Engineer: The target, a bacterial heavy metal-associated domain protein, has this sequence: MMEKVLEIEGMTCAHCVARVKSALEGVAGVTSAEVDLESGTAKLHLQAAVTDDVLEGAVEDAGYEIV

The starting antibody Fv, numbered sequentially along each chain, is: VH: QVQLVQSGAEVKKPGASVKVSCKASGYTSTNPAMNWVRQAPGQGLEWMGWIYPGSGITNYAQKVQGRVTMTADTSTSTAYMDLRSLRSDDTAVYYCARPLGEEGPHGMGVWGQGTTVTVSS VL: DIVMTQTPLSLSVTPGQPASISCKSSQSVVSSNGNALLYWYLQKPGQPPQLLIYKASNRISGVPDRFSGSGSGTDFTLKISRVEAEDVGIYYCMQKKGYTRTFGQGTKVEIK

Structure prediction before any mutation:
Amino acid sequence: MMEKVLEIEGMTCAHCVARVKSALEGVAGVTSAEVDLESGTAKLHLQAAVTDDVLEGAVEDAGYEIV
Amino acid sequence: QVQLVQSGAEVKKPGASVKVSCKASGYTSTNPAMNWVRQAPGQGLEWMGWIYPGSGITNYAQKVQGRVTMTADTSTSTAYMDLRSLRSDDTAVYYCARPLGEEGPHGMGVWGQGTTVTVSS
Amino acid sequence: DIVMTQTPLSLSVTPGQPASISCKSSQSVVSSNGNALLYWYLQKPGQPPQLLIYKASNRISGVPDRFSGSGSGTDFTLKISRVEAEDVGIYYCMQKKGYTRTFGQGTKVEIK
Repeated sequence: MMEKVLEIEGMTCAHCVARVKSALEGVAGVTSAEVDLESGTAKLHLQAAVTDDVLEGAVEDAGYEIV
Repeated sequence: QVQLVQSGAEVKKPGASVKVSCKASGYTSTNPAMNWVRQAPGQGLEWMGWIYPGSGITNYAQKVQGRVTMTADTSTSTAYMDLRSLRSDDTAVYYCARPLGEEGPHGMGVWGQGTTVTVSS
Repeated sequence: DIVMTQTPLSLSVTPGQPASISCKSSQSVVSSNGNALLYWYLQKPGQPPQLLIYKASNRISGVPDRFSGSGSGTDFTLKISRVEAEDVGIYYCMQKKGYTRTFGQGTKVEIK
């Protein structure tokens, strides 16, 4: 099981956390996402390799940006 | 390849509601946002909102906020768009759209065939 | 909201000749990490839109290399190096900066 940590710009509230979590967990190969509002990060648990381009797209679709 | 198949054409009177369905089929376990976009006759494309089917979290365009409800049933891989208090200017083709599977959530890469909704008195 | 303005609104092109479509946004569509959140779609007659270009310049798999996107900030261009009969339709740019999505008004491309 692989882990990856992302830095997410634009999260300011609990709704933002839920949107980012939903976006990331909708990606093939992502088992779960642990999103932390205070640090502005998402910790991903991966069952397969996922490209940065795919993860950026997911976060952008929800309205946020990976730094 | 993911395919999106939508429900059939609808004719409604002003003040009524319409519920359009969008069923996803094909291989993939991805669950990205399902978008809804409409196109009035002879007009351009207008984004209405999206839903994440797994969580049920939605985001609606301001213009339809308060009149639209988007839902999803993950057991049937079907998303729904319910538009209430219909007006004649809601006459349009309604599309569902989501990102391509393996290319991930990059915009609206897969589109349904469209559902024509006609609102007339 | 960010207004997307396309020019021209209509093109009539001799087969094999190039075409160029401009898309201008009312404010920057570039993310903080430098991604241009600008997308190009083609809607062929009687069909739903299909995505051609994502993030200003990246072709979707299967899109011919005669299509190319460029630009940054507020100014973007879609070029077709040699227009073919199958390229007929209406081209839309779309932005997805932040929570909203807006399309340009469309550019109709026809073959002479």

Where do they meet?

Analyst: All structures and outcomes here are computed, with nothing measured. The heavy chain covers a target helix around Arg19, Ser22 and Ala23. The light chain faces the target's acidic Glu56, Glu60 and Glu65, along with Asp61, on another helix and the following loop.

Engineer: What does heavy-chain Tyr52 to Phe do, in CDR-H2?

Analyst: It is predicted to impair binding greatly. Both rings rest against target Ser22, Ala23 and Ala62, so the local contacts don't explain the cost of removing the hydroxyl. Elsewhere, light-chain Tyr99 loses its hydrogen bond to target Tyr64.

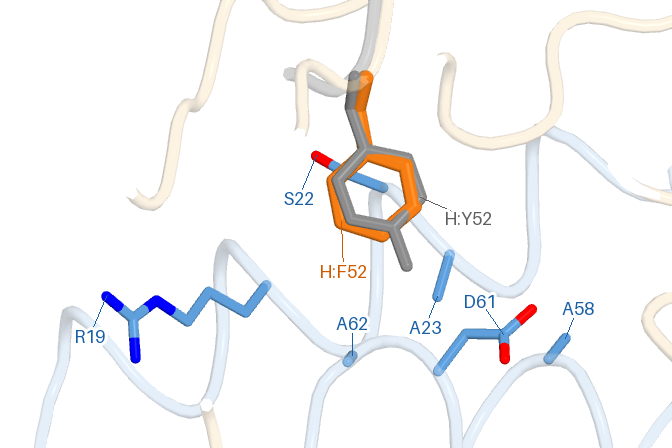
Heavy-chain Tyr52 (gray) to Phe (orange), with target Ser22, Ala23 and Ala62 in blue. Here and below, any dashes link polar atoms that lie close in one sampled model; the text goes by what most predictions agree on, which may be fewer bonds.

Engineer: And heavy-chain Asn31 to Asp in CDR-H1, with light-chain Ser32 to Thr in CDR-L1?

Analyst: This mutant is far less likely to bind, by the model. Asn31 shares a backbone hydrogen bond with target Gly26, and Ser32 hydrogen-bonds to target Glu9 and Glu65. The mutant cannot be placed reliably, so neither the added charge nor the added methyl can be singled out.

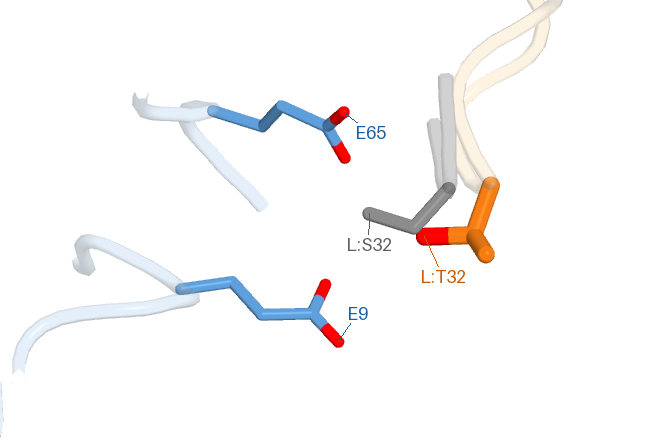
Light-chain Ser32 to Thr, overlaid on the earlier pose beside target Glu9 and Glu65.

Engineer: What about heavy-chain Pro32 to Ser in CDR-H1, with light-chain Tyr99 to Gln in CDR-L3?

Analyst: The pair is predicted to be very harmful, so the start remains the running best. Pro32 only grazes target Gly26, while Tyr99 lies against target Gly63 and Tyr64. Losing proline's rigidity or the aromatic ring could matter, but there is no dependable pose to inspect.

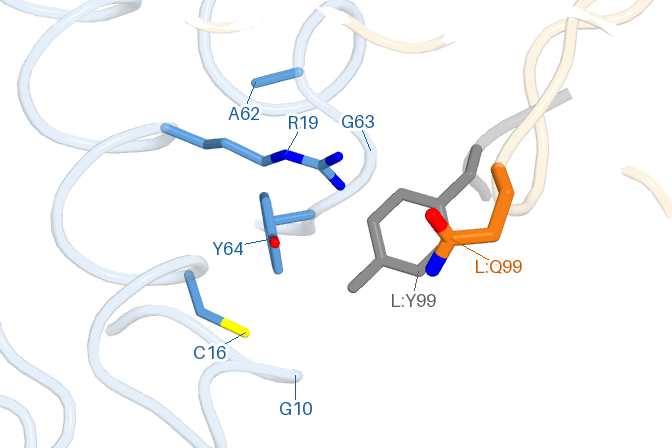
Light-chain Tyr99 to Gln, overlaid on the earlier pose near target Gly63 and Tyr64.

Engineer: How does light-chain Asn33 to Arg fare, in CDR-L1?

Analyst: It is predicted to improve binding and becomes the running best. Asn hydrogen-bonds to the backbone of target Ile66; Arg instead lies along Ile66 and Val67 and forms a salt bridge with Glu56. A long, positive side chain plausibly suits this acidic surface. The gain comes despite losing light-chain Lys55's bridge to target Asp53 and light-chain Tyr99's hydrogen bond.

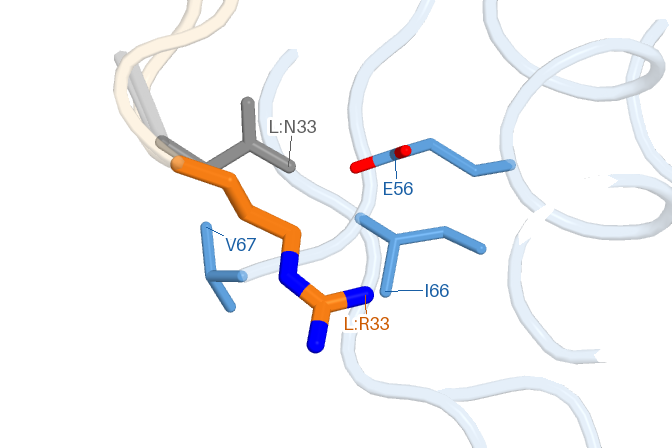
Light-chain Asn33 to Arg, with target Glu56, Ile66 and Val67.

Engineer: And light-chain Arg33 to Gln?

Analyst: That is predicted to destabilize the complex, so Arg stays. Gln still touches target Ile66 and Val67 but lacks the Glu56 salt bridge, suggesting that charge matters. Light-chain Lys97 also loses a bridge to target Glu65, and heavy-chain Trp50 its contact with target Ala62.

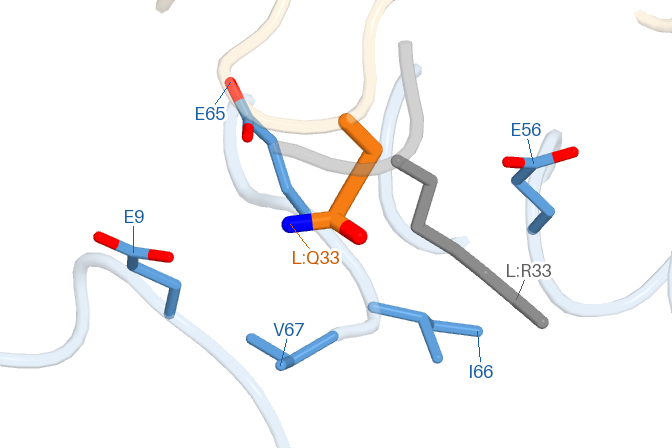
Light-chain Arg33 to Gln, with target Glu56, Ile66 and Val67.

Engineer: What of light-chain Lys96 to Arg and Lys97 to Tyr, both in CDR-L3?

Analyst: By the model, binding becomes much less likely. The lysines pair with target Asp61 and Glu65, respectively. Reshaping one positive group and removing the other may spoil that pairing, though the mutant's placement is uncertain.

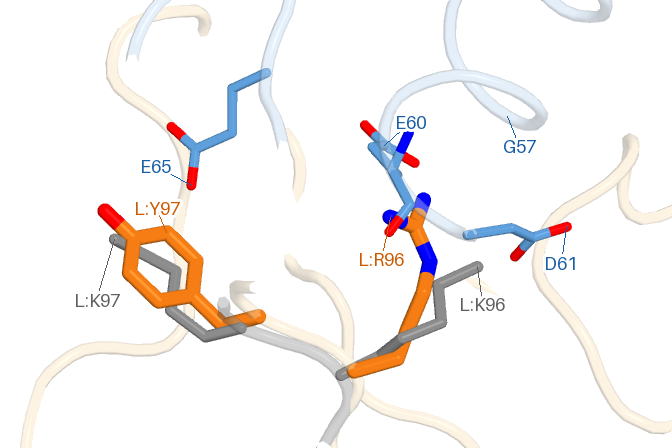
Light-chain Lys96 to Arg and Lys97 to Tyr, overlaid on the earlier pose near target Asp61 and Glu65.

Engineer: Heavy-chain Tyr52 to Arg, with light-chain Ser31 to Val in CDR-L1?

Analyst: Together they are predicted to impair binding. The antibody sits differently: Arg52 leaves the tyrosine's helical patch for salt bridges with target Glu7 and Glu9, and position 31 moves from target Glu65 to Glu56 and Gly57. New salt bridges need not make a better interface.

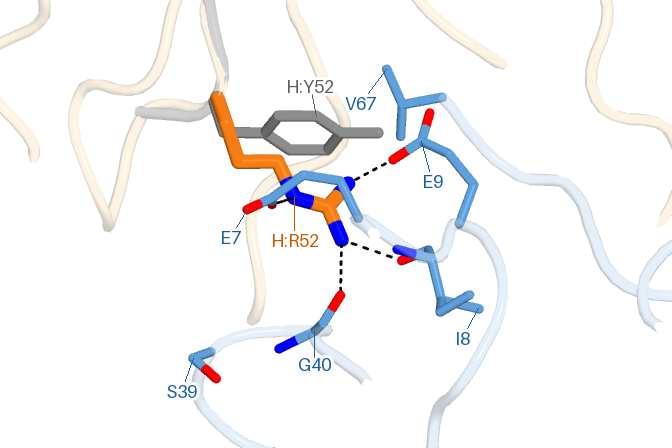
Heavy-chain Tyr52 to Arg near target Glu7 and Glu9, with the old binder overlaid on the new pose.

Engineer: And heavy-chain Tyr52 to Met plus Asn59 to Trp, both in CDR-H2?

Analyst: They are predicted to destabilize the complex severely. Met removes the ring beside target Ser22 and Ala23, and Trp adds bulk where Asn meets target Arg19. Either could disturb the fit, but no trustworthy pose emerges.

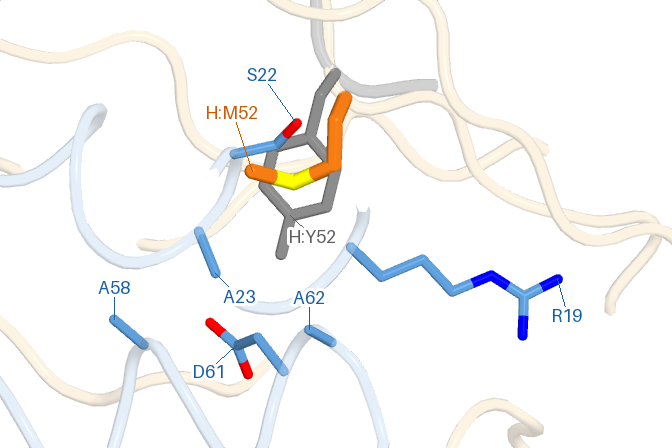
Heavy-chain Tyr52 to Met, overlaid on the earlier pose by target Ser22, Ala23 and Ala62.

Engineer: How about heavy-chain His106 to Tyr in CDR-H3, with light-chain Ser31 to Thr?

Analyst: This mutant is more likely to bind, by the model, and both mutations carry forward. His touches target Gly57, whereas Tyr spans Gly57, Ala58 and Asp61; Thr31 keeps serine's contact with target Glu65. Light-chain Arg101 gains a salt bridge to target Asp61, though heavy-chain contacts with target Ala28 and Ala62 disappear. The larger ring may suit the flat patch left by glycine and alanine, but neither mutation is tested alone.

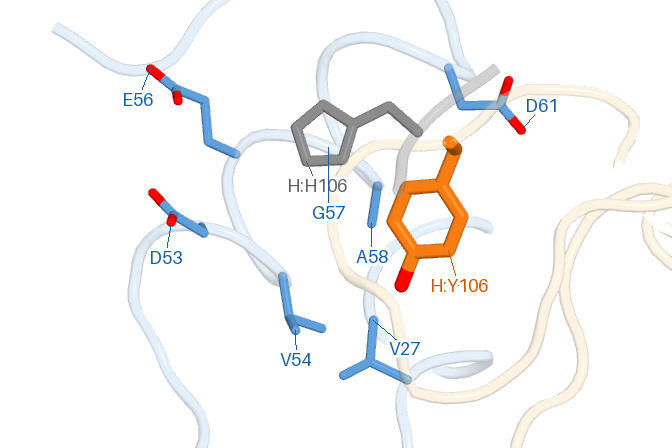
Heavy-chain His106 to Tyr, with target Gly57, Ala58 and Asp61.

Engineer: Heavy-chain Ile57 to Leu in CDR-H2, with light-chain Tyr99 to Gly?

Analyst: The pair is predicted to be helpful and joins the running best. Leu keeps isoleucine's contact with target Ala18 and adds Arg19. Gly gives up the ring's contact with target Tyr64 and only skims Asp61 through Gly63. Leucine's branching may fit the helix better, or glycine may relax its loop; their effects cannot be separated.

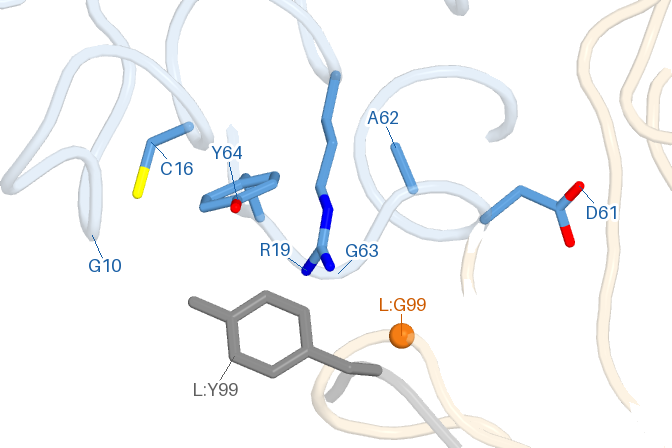
Light-chain Tyr99 to Gly, with target Asp61 through Tyr64.

Engineer: What does light-chain Lys55 to Asp do, in CDR-L2?

Analyst: It is predicted to be harmless but no advance, so Lys stays. The salt bridge to target Glu60 disappears, Asp finds no lasting partner, and light-chain Asn35 loses its hydrogen bond to target Glu56. New packing elsewhere, including heavy-chain Tyr52 against target Ala62, may compensate.

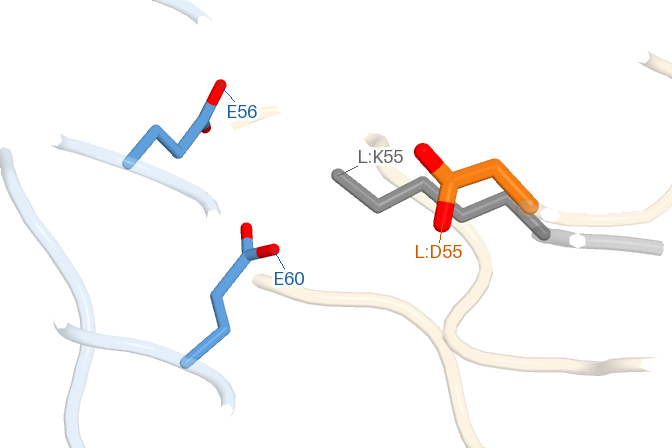
Light-chain Lys55 to Asp, with target Glu56 and Glu60.

Engineer: And heavy-chain Pro105 to Ile in CDR-H3, with light-chain Ala56 to Gly in CDR-L2?

Analyst: They are predicted to stabilize the complex, and both are kept. Neither position holds a consistent target contact just before or after the change, so contacts don't explain the gain. Altered loop flexibility is one possibility.

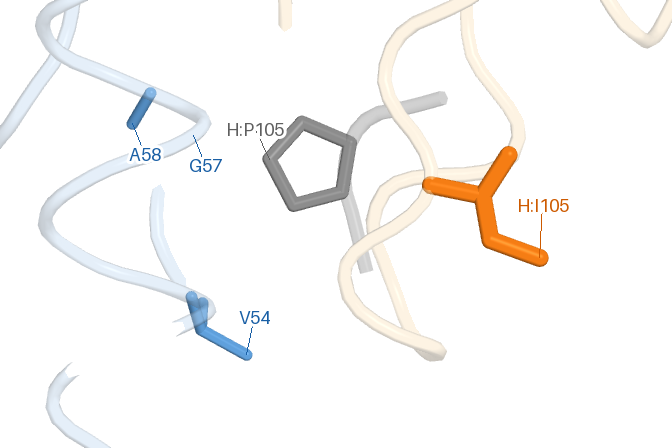
Heavy-chain Pro105 to Ile, with target Val54, Gly57 and Ala58.

Engineer: Heavy-chain Gly104 to Arg in CDR-H3, with light-chain Arg101 to Asn in CDR-L3?

Analyst: This is predicted to impair binding sharply. Arg101 holds target Asp61 through a salt bridge and a hydrogen bond to its backbone, and Asn keeps neither. Arg104, like glycine, merely brushes the target near Val54. The lost Asp61 pairing is a plausible cause, though the added bulk could contribute.

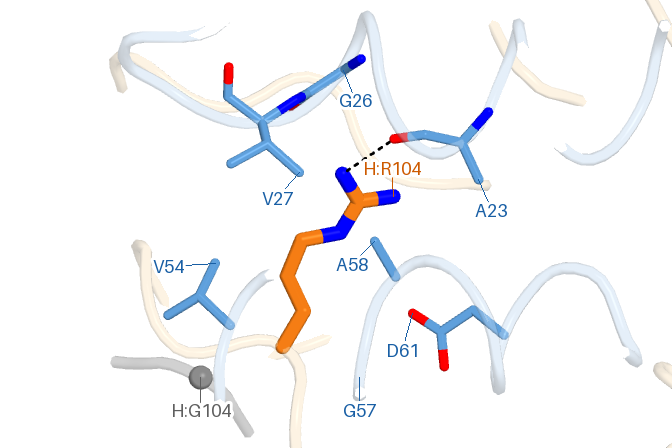
Heavy-chain Gly104 to Arg, with target Val54 and Gly57.

Engineer: What about light-chain Leu37 to Phe in CDR-L1, with light-chain Gly99 to Lys?

Analyst: The combination is predicted to be very harmful. Phe meets target Glu60 as Leu does, but Lys, unlike the tiny glycine, presses against target Arg19, where like charges probably repel. Light-chain Ser32 and Arg33 also lose their bonds to target Glu65 and Glu56, respectively, although that loop gains other contacts.

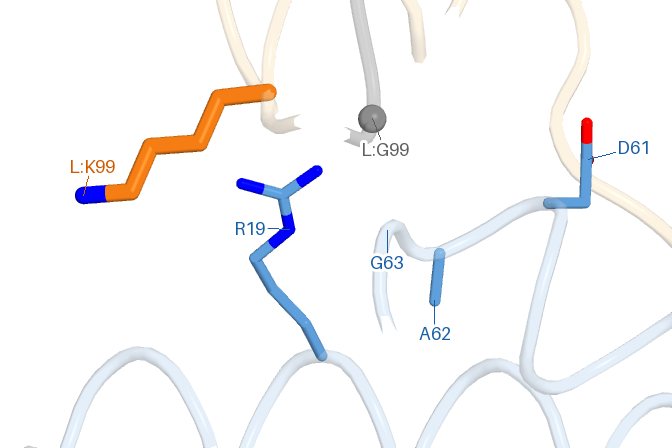
Light-chain Gly99 to Lys, with target Arg19 and Asp61 through Gly63.

Engineer: And heavy-chain Leu57 to Ser, with light-chain Arg33 to Tyr?

Analyst: The model makes this mutant far less likely to bind. Ser trades packing against target Ala18 and Arg19 for a hydrogen bond to the Ser22 backbone. Tyr touches target Val67 but cannot replace the Glu56 salt bridge. Heavy-chain Asn59 and light-chain Asn35 also lose hydrogen bonds, so the damage may be spread across both chains.

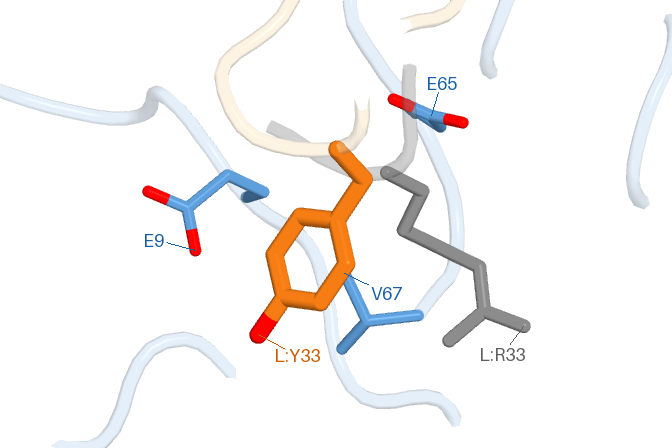
Light-chain Arg33 to Tyr near target Glu65 and Val67, with the old binder overlaid on the new pose.

Engineer: Which design is best overall?

Analyst: It carries heavy-chain Ile57 to Leu, Pro105 to Ile and His106 to Tyr, with light-chain Ser31 to Thr, Asn33 to Arg, Ala56 to Gly and Tyr99 to Gly. By the model, it is far more likely to bind than the start, and its interface is confidently predicted. Its sequence is: VH: QVQLVQSGAEVKKPGASVKVSCKASGYTSTNPAMNWVRQAPGQGLEWMGWIYPGSGLTNYAQKVQGRVTMTADTSTSTAYMDLRSLRSDDTAVYYCARPLGEEGIYGMGVWGQGTTVTVSS VL: DIVMTQTPLSLSVTPGQPASISCKSSQSVVTSRGNALLYWYLQKPGQPPQLLIYKGSNRISGVPDRFSGSGSGTDFTLKISRVEAEDVGIYYCMQKKGGTRTFGQGTKVEIK

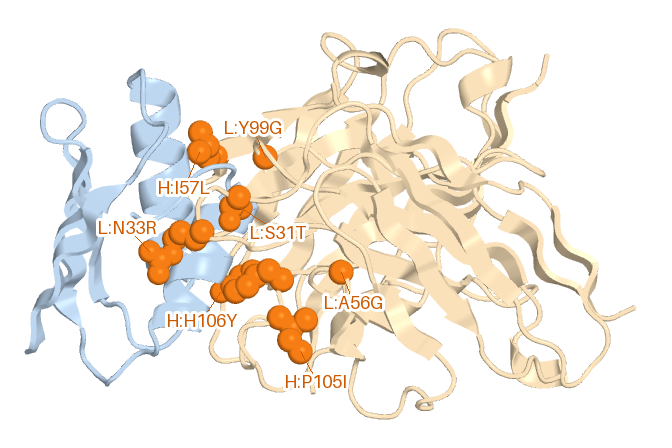
The final complex, with the target pale blue, the binder pale orange and mutated side chains as orange spheres.

Engineer: So what does this target want from a binder?

Analyst: The predictions favor positive side chains aimed at its acidic helix: light-chain Arg33 at target Glu56, the best-isolated case, and light-chain Lys96 and Arg101 at target Asp61. Small polar light-chain Ser32 and Asn35 supply hydrogen bonds, while light-chain Lys55's charge appears dispensable.

On the heavy chain, they favor Tyr52, hydroxyl included, against target Ser22 and Ala23. Paired mutations also support aromatic Tyr106 over target Gly57 and Ala58, and hydrophobic Leu57 joining Trp50 and Asn59 around target Arg19.

They argue against replacing heavy-chain Tyr52 or neutralizing light-chain Arg33 and, less directly, against removing light-chain Arg101 or putting a positive charge at light-chain position 99, beside target Arg19.